# Shaping a Minibinder Against a LexA DNA-Binding Domain

The target was a Bacillales protein containing a LexA repressor DNA-binding domain. Its site combined a helix near the start of the chain with a later helix and the loop leading into it, presenting hydrophobic side chains among serines, threonines and positive charges.

Target sequence: MQIRSLQMRMEHTEQEIYEQIVKYMRKHHKAPTMRELSRLCTSVSSTSTIKAYLDRLKQKGMLHYEPKTPRSISLLKELPQAK

Starting binder sequence: SEVERRALELGYTEEEFEELQDIIASIAHPLVFRGLASHEEVDREELRILREVFSDPRVRSFEDAKRAVRRKARRFVRRVRREARARGLPPPPQ

Predicted structure:
């Protein structure tokens, strides 16, 4: 069924965005911009789409960011430490 | 991009253009997260909507452009949901 395939691709893209944020922060010691993420990710090329995935990751408690503040992404390591 | 260059020629700022894109994405991306569309389909529709709005002589201000993109994005969402129902796919929760 096409719905399951689309959901798996969406989840793959979400995971790629998260992993690229972690990788960028480890290497550069600052948050990436949306434009930098669009260039680093292979499964998404639109900054508006990246922002939609960031909102979803924020809703899941994996990160925080301010939509209109450059380089405002922060990882929420303290929240995921439960259990 | 060609659509962004057109927006700048019409007098929109880069920030205003990005806000128009963000409005469309916020309305349409729930389709992606519910598995009813790919984000590539949403990106293509975003470009189509922006081209239509930037070609419409009745759109004369940023406030007009915001209303127009919202209306067109909502129409796209309704169309996708209607087509999914016609194929027998379960409707998403309201």
């Amino acid at each position: 069924m096409q719905i399951r395939s689309l959901q798996m691709r969406m989840e793959h893209t979400e995971q790629e965005i998260y992993e690229q944020i972690v990788k960028y922060m480890r290497k550069h010691h600052k948050a990436p911009t949306m434009r930098e993420l669009s260039r680093l990710c292979t499964s998404v090329s639109s900054t508006s789409t990246i922002k939609a995935y960031l909102d979803r990751l924020k809703q899941k408690g994996m990160l925080h960011y301010e939509p209109k503040t450059p380089r405002s992404i922060s990882l929420l390591k303290e929240l995921p430490q439960a259990k | 991009s060609e659509v962004e260059r057109r927006a700048l020629e019409l007098g929109y700022t880069e920030e205003e253009f990005e806000e128009l894109q963000d409005i469309i994405a916020s309305i349409a991306h729930p389709l992606v997260f519910r598995g009813l569309a790919s984000h590539e389909e949403v990106d293509r529709e975003e470009l189509r909507i922006l081209r239509e709005v930037f070609s419409d002589p009745r759109v004369r201000s940023f406030e007009d452009a915001k209303r127009a993109v919202r209306r067109k994005a909502r129409r796209f969402v309704r169309r996708v949901r209607r087509e999914a129902r016609a194929r027998g796919l379960p409707p998403p929760p309201q």

The 94-residue binder met this site mainly through its second and third helices. Every structure and binding outcome described here was predicted by computation, and none was measured. Each design made one or more swaps in the reference, meaning the best design so far, and was compared with it.

## The polar contacts at target K51 and T49

The first design made the swap D22→S in binder helix 2, where the aspartate formed a salt bridge with target K51. For predicted binding, the swap was severely detrimental, and the starting design remained the reference. The variant could not be placed reliably on the target. Serine is shorter than aspartate and uncharged, so it probably could not hold the lysine.

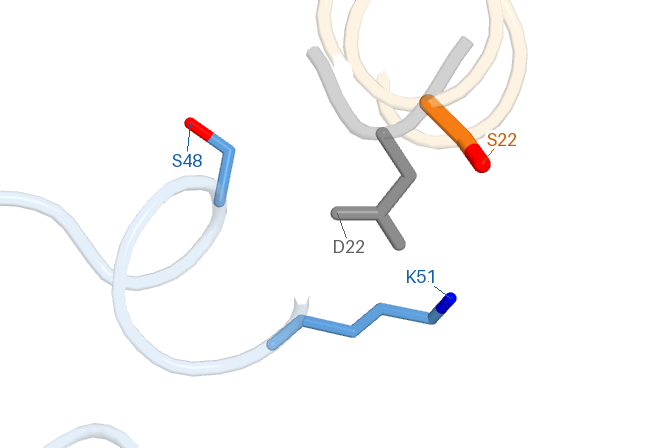
D22→S beside target S48 and K51, with the old side chain in gray, the new one in orange and target residues in blue. These views use one predicted model apiece and draw its polar contacts as dashes; the discussion ignores those that don't recur across predictions.

In binder helix 3, D43→N changed a residue that hydrogen-bonded to target T49. When the binder took on this swap, the result was a large predicted loss of binding, and no dependable complex emerged. Asparagine keeps nearly the shape of aspartate, which suggests that the negative charge, or the pair of accepting oxygens, mattered here.

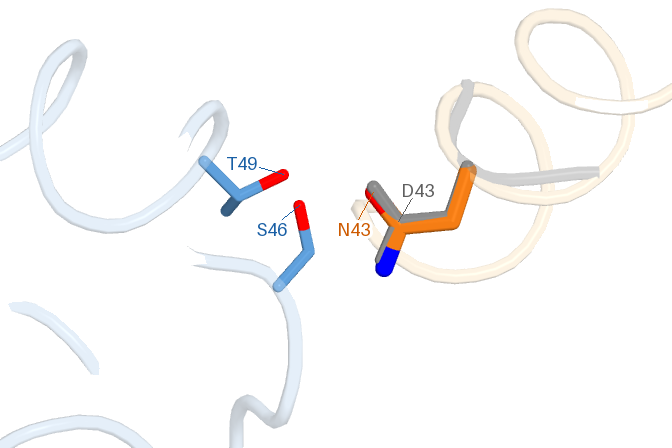
D43→N laid onto the reference's pose, near target S46 and T49.

## The binder's central loop and the helix before it

Next came S38→P + R44→A. Binder S38, in the loop between helices 2 and 3, grazed target L6, while R44 in helix 3 had no lasting target contact. The binder with both swaps was a stronger predicted hit and became the reference. P38 packed against target L6, A44 stayed clear of the target, and binder E40 gained a salt bridge with target R9. Proline may have steadied the loop while adding nonpolar surface, but neither swap was tested alone.

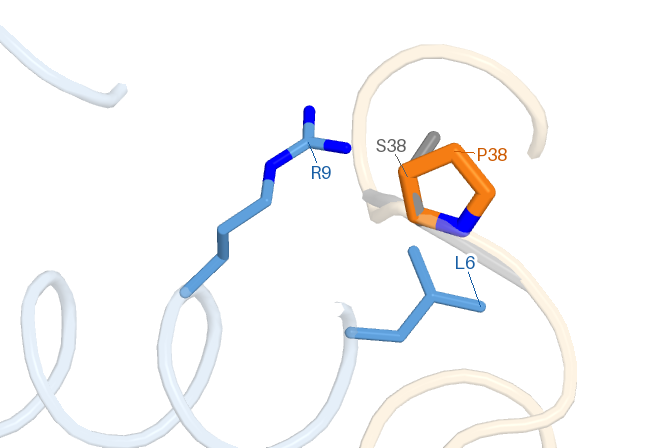
S38→P beside target L6 and R9.

H29→N replaced a helix 2 histidine that hydrogen-bonded to target T49 and rested against both T49 and A52. Placed in the reference, it shifted computed binding sharply for the worse. The model found no convincing arrangement of the two proteins. Asparagine can still form hydrogen bonds, but it may have been too small to reach and cover this patch.

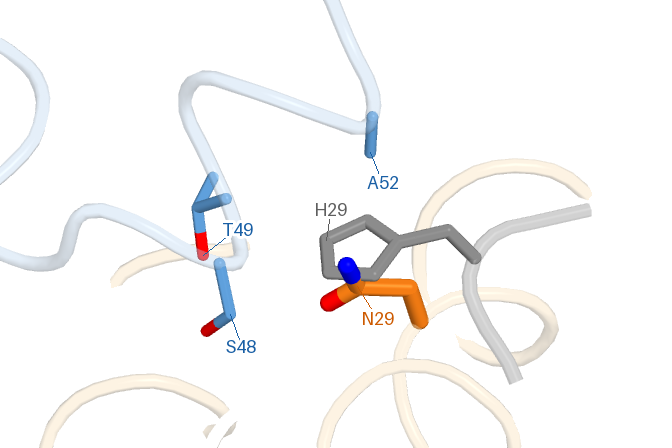
H29→N near target S48, T49 and A52.

A37→I enlarged a binder loop residue that only brushed target L6. The swap was beneficial for predicted binding and was carried forward. Isoleucine also only brushed L6, so the contacts did not explain the gain. Its branched side chain may have restricted the loop's movement.

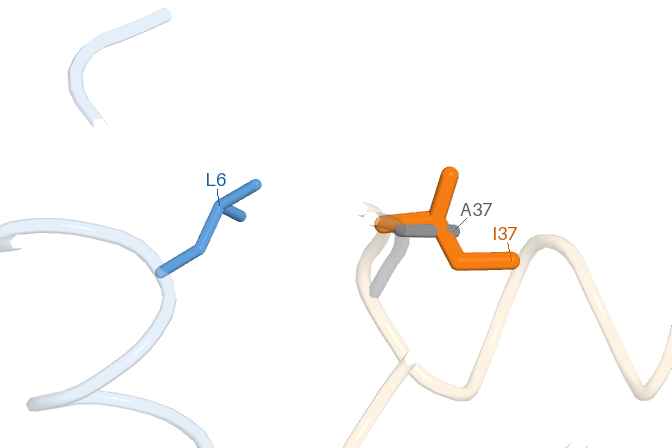
A37→I beside target L6.

## The binder's tail

P90→E put a negative charge in the tail, where the proline had no consistent contact with the target. The predicted result was essentially no change in binding, and the reference kept proline. Glutamate found no steady partner either, which probably explains the lack of effect.

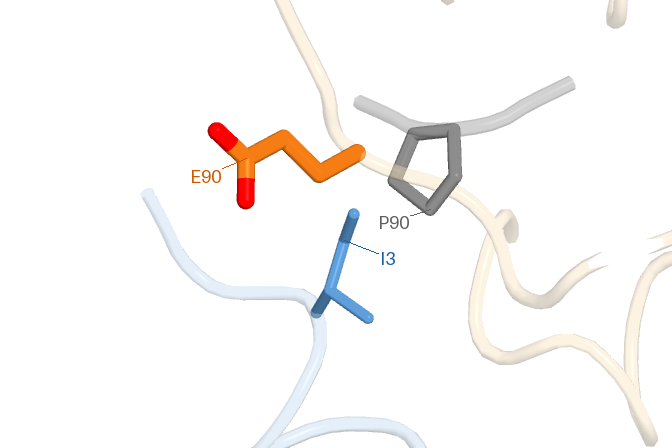
P90→E shown with target I3.

## Along helix 2 and into the loop

V32→A trimmed a binder side chain that sat against target M10. This design was a far weaker predicted hit than the reference. Alanine scarcely reached M10, binder H29 lost its hydrogen bond to target T49, and binder H39 lost both its packing against target T13 and its hydrogen bond to the backbone of target S43. A new hydrogen bond from binder D43 to target S46 did not compensate. Valine probably helped seat the whole binding face, so shortening it disturbed other contacts too.

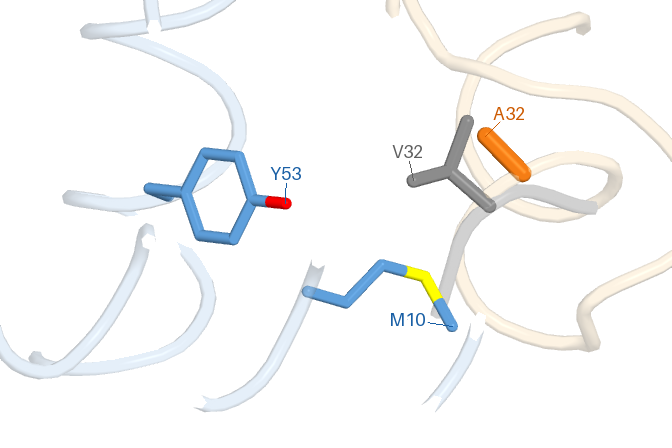
V32→A near target M10 and Y53.

R34→L replaced an arginine at the end of helix 2 that lightly touched target Q7. In the reference, it left computed binding about where it was, and it was not kept. Leucine skimmed target I3 and Q7, and a salt bridge appeared between binder E19 and target K68. Position 34 seemed too peripheral for added hydrophobicity to help.

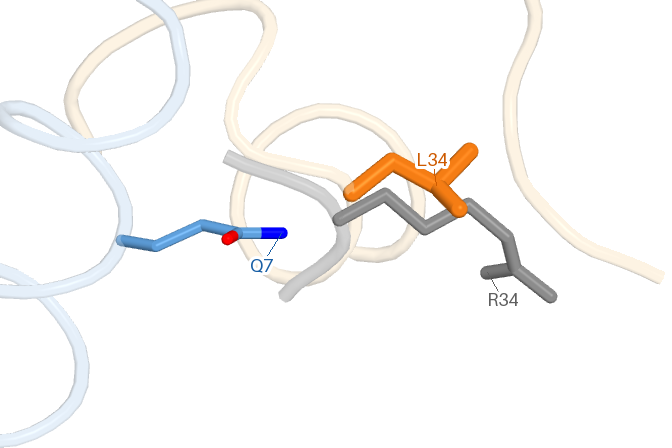
R34→L beside target Q7.

A25→E lengthened a helix 2 residue that lay against target S48. For modelled binding, this was highly detrimental, and the binder no longer had a well-defined position. Alanine likely fitted a close approach between the proteins, where glutamate would be crowded and its charge hard to bury.

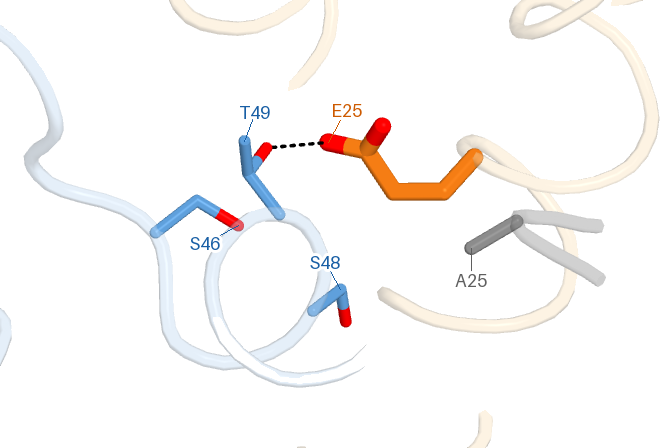
A25→E near target S46, S48 and T49.

P38→W put a large aromatic ring in place of the loop proline that packed against target L6. No real change in binding was predicted, so proline stayed. Tryptophan leaned on target R9 instead, and binder E40 lost its salt bridge to that arginine. One interaction may have offset the other, or both may have contributed little.

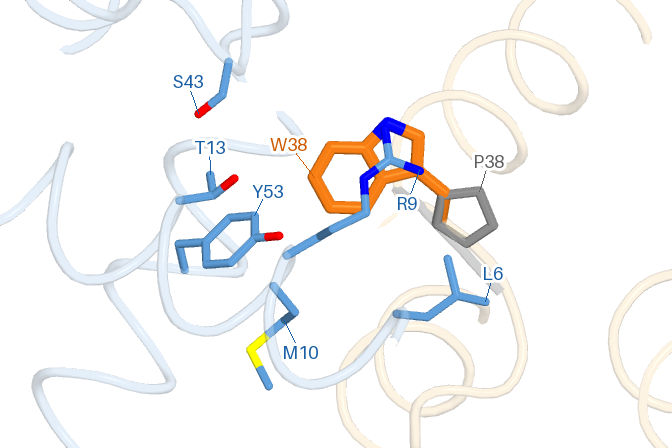
P38→W among target L6, R9, M10, T13, S43 and Y53.

H29→M + P92→L changed the histidine that contacted target T49 and A52, along with a tail proline that had no regular target contact. The binder with this pair was a stronger predicted hit and became the reference. M29 gave up the hydrogen bond but packed against target T49, A52 and Y53, while L92 remained off the interface. Binder D22 added packing against target K51, and binder H39 stopped packing against target Y53. Set beside the asparagine result, this suggests that position 29 needed reach and packing more than polarity, although a contribution from L92 could not be excluded.

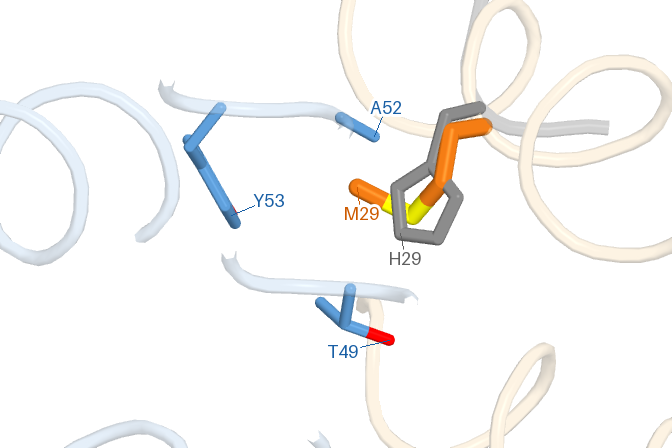
H29→M beside target T49, A52 and Y53.

## The surface around target Y53 and S48

H39→R + E46→N altered helix 3 at two positions. Binder H39 nestled against target T13, V44 and T49 and hydrogen-bonded to target Y53 and the S43 backbone, while binder E46 hydrogen-bonded to target S48. Together the swaps shifted predicted binding very unfavorably, leaving no trustworthy structure of the complex. Arginine may have fitted poorly where a compact ring had been, and asparagine may have fallen short of S48. Either or both could have caused the loss.

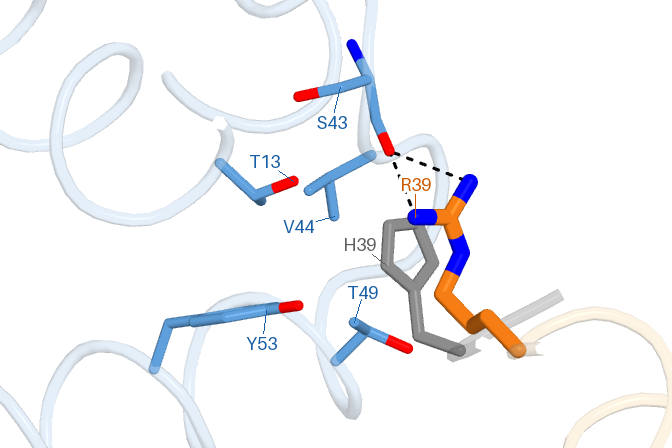
H39→R among target T13, S43, V44, T49 and Y53.

In helix 2, A25→Y + F33→N replaced the alanine facing target S48 and a phenylalanine that lay across target M10, A52, Y53 and R56, with a backbone hydrogen bond to target Q7. The pair was strongly detrimental to predicted binding, and the binder's placement became uncertain. Crowding at position 25 would agree with the glutamate result, but losing the broad hydrophobic contact at 33 was also a plausible cause.

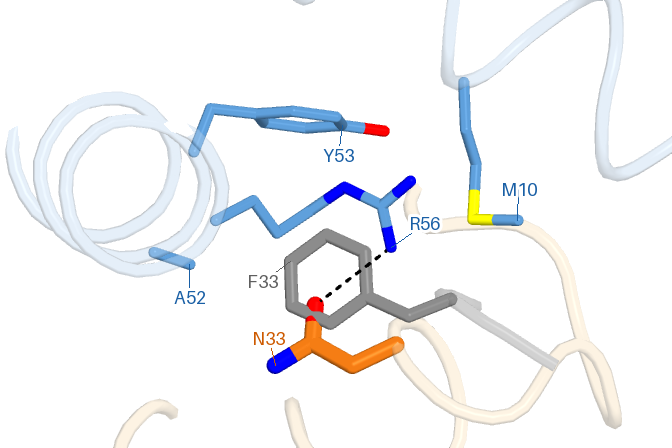
F33→N near target M10, A52, Y53 and R56.

F33→L + G35→R changed the same phenylalanine and a loop glycine that grazed target I3, L6 and Q7. When the binder took on both, the result was a large computed loss of binding. Of the ring's target partners, leucine kept only R56. R35 packed against target L6 and Q7, hydrogen-bonded to Q7, and was accompanied by changes elsewhere: binder E4 gained a salt bridge with the target's own R35, and binder H39 packed against target Y53 again. These additions apparently could not replace the aromatic ring, though removing a flexible glycine may also have strained the loop.

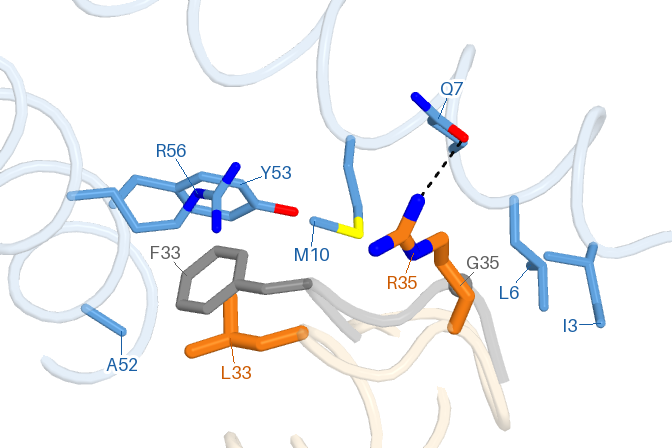
F33→L + G35→R with target I3, L6, Q7, M10, A52, Y53 and R56.

## The rim along the target's first helix

R34→K + P38→A replaced the binder arginine that brushed target I3 and Q7 and the proline resting on target L6. This design was a comparable predicted hit, and the reference stood. K34 faintly touched target Q7, A38 skimmed target L6 and R9, and binder P90 lost its packing against target I3. As with tryptophan, proline seemed replaceable at position 38, a reason not to credit it alone for the earlier gain.

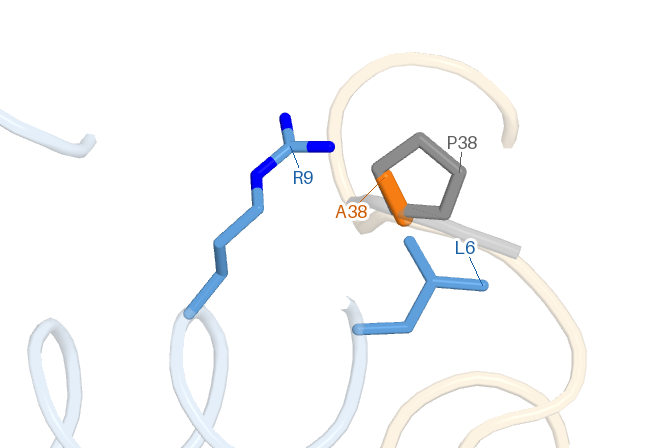
P38→A beside target L6 and R9.

R87→E + L89→F reversed a helix 4 charge that had no stable target partner and enlarged a tail leucine that lay against target I3. The pair left modelled binding roughly where it was and was not adopted. Neither new residue held a target contact, and binder P90 also came away from I3. The tail's packing therefore seemed to add little.

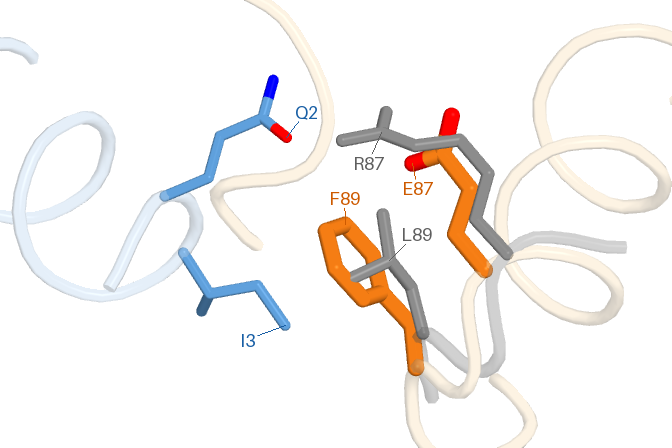
R87→E + L89→F shown with target Q2 and I3.

R87→A + L89→I changed the same unpartnered arginine and the same leucine beside target I3. For predicted binding, the pair was neutral, and the reference was retained. A87 stayed off the target, while isoleucine preserved the contact with I3. Similar outcomes with and without that contact again suggested a minor role for the tail.

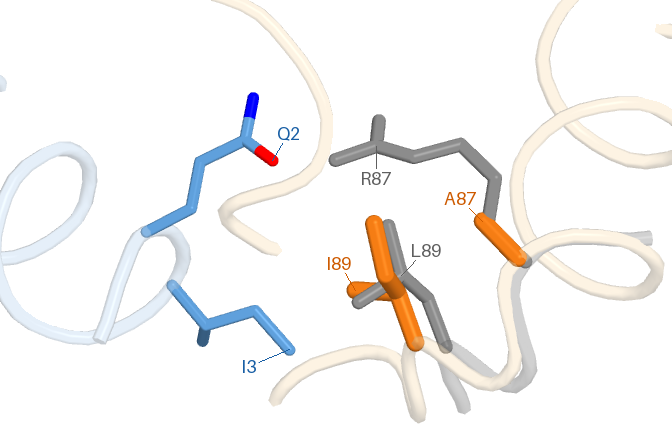
R87→A + L89→I shown with target Q2 and I3.

## The interface as a whole

The best design carried H29→M + A37→I + S38→P + R44→A + P92→L. It was predicted to bind far better than the starting binder, and its interface was modelled with confidence.

Final binder sequence: SEVERRALELGYTEEEFEELQDIIASIAMPLVFRGLIPHEEVDAEELRILREVFSDPRVRSFEDAKRAVRRKARRFVRRVRREARARGLPPLPQ

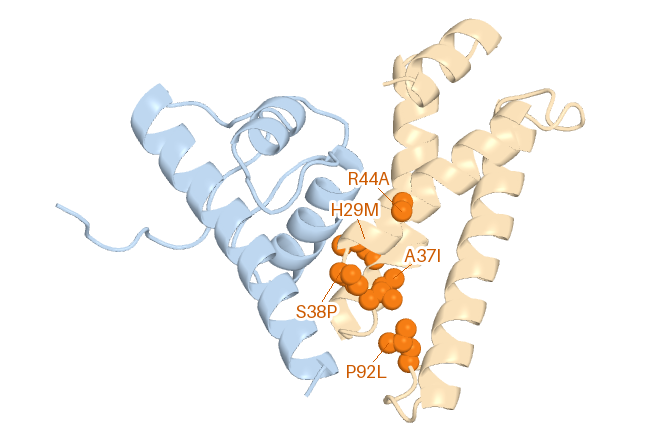
The final complex, with the target in pale blue, the binder in pale orange and side chains that differ from the start as orange spheres.

The predictions favored a hydrophobic center on binder helix 2: a long nonpolar side chain at 29 over target T49, A52 and Y53, valine at 32 against target M10, and a small residue at 25 beside target S48. Around it, they favored the binder's acidic D22 facing target K51 and D43 facing target T49. They also supported keeping the binder's aromatic F33, its compact, hydrogen-bonding H39 and its E46 opposite target S48, although these were changed only in paired swaps.

At the rim, isoleucine was preferred to alanine at binder position 37, while positions 34 and 38 and the tail tolerated varied side chains. The changes to avoid, by these predictions, were neutralizing the binder's acids at 22 and 43, shrinking its central packing residues, and adding bulk or charge at position 25.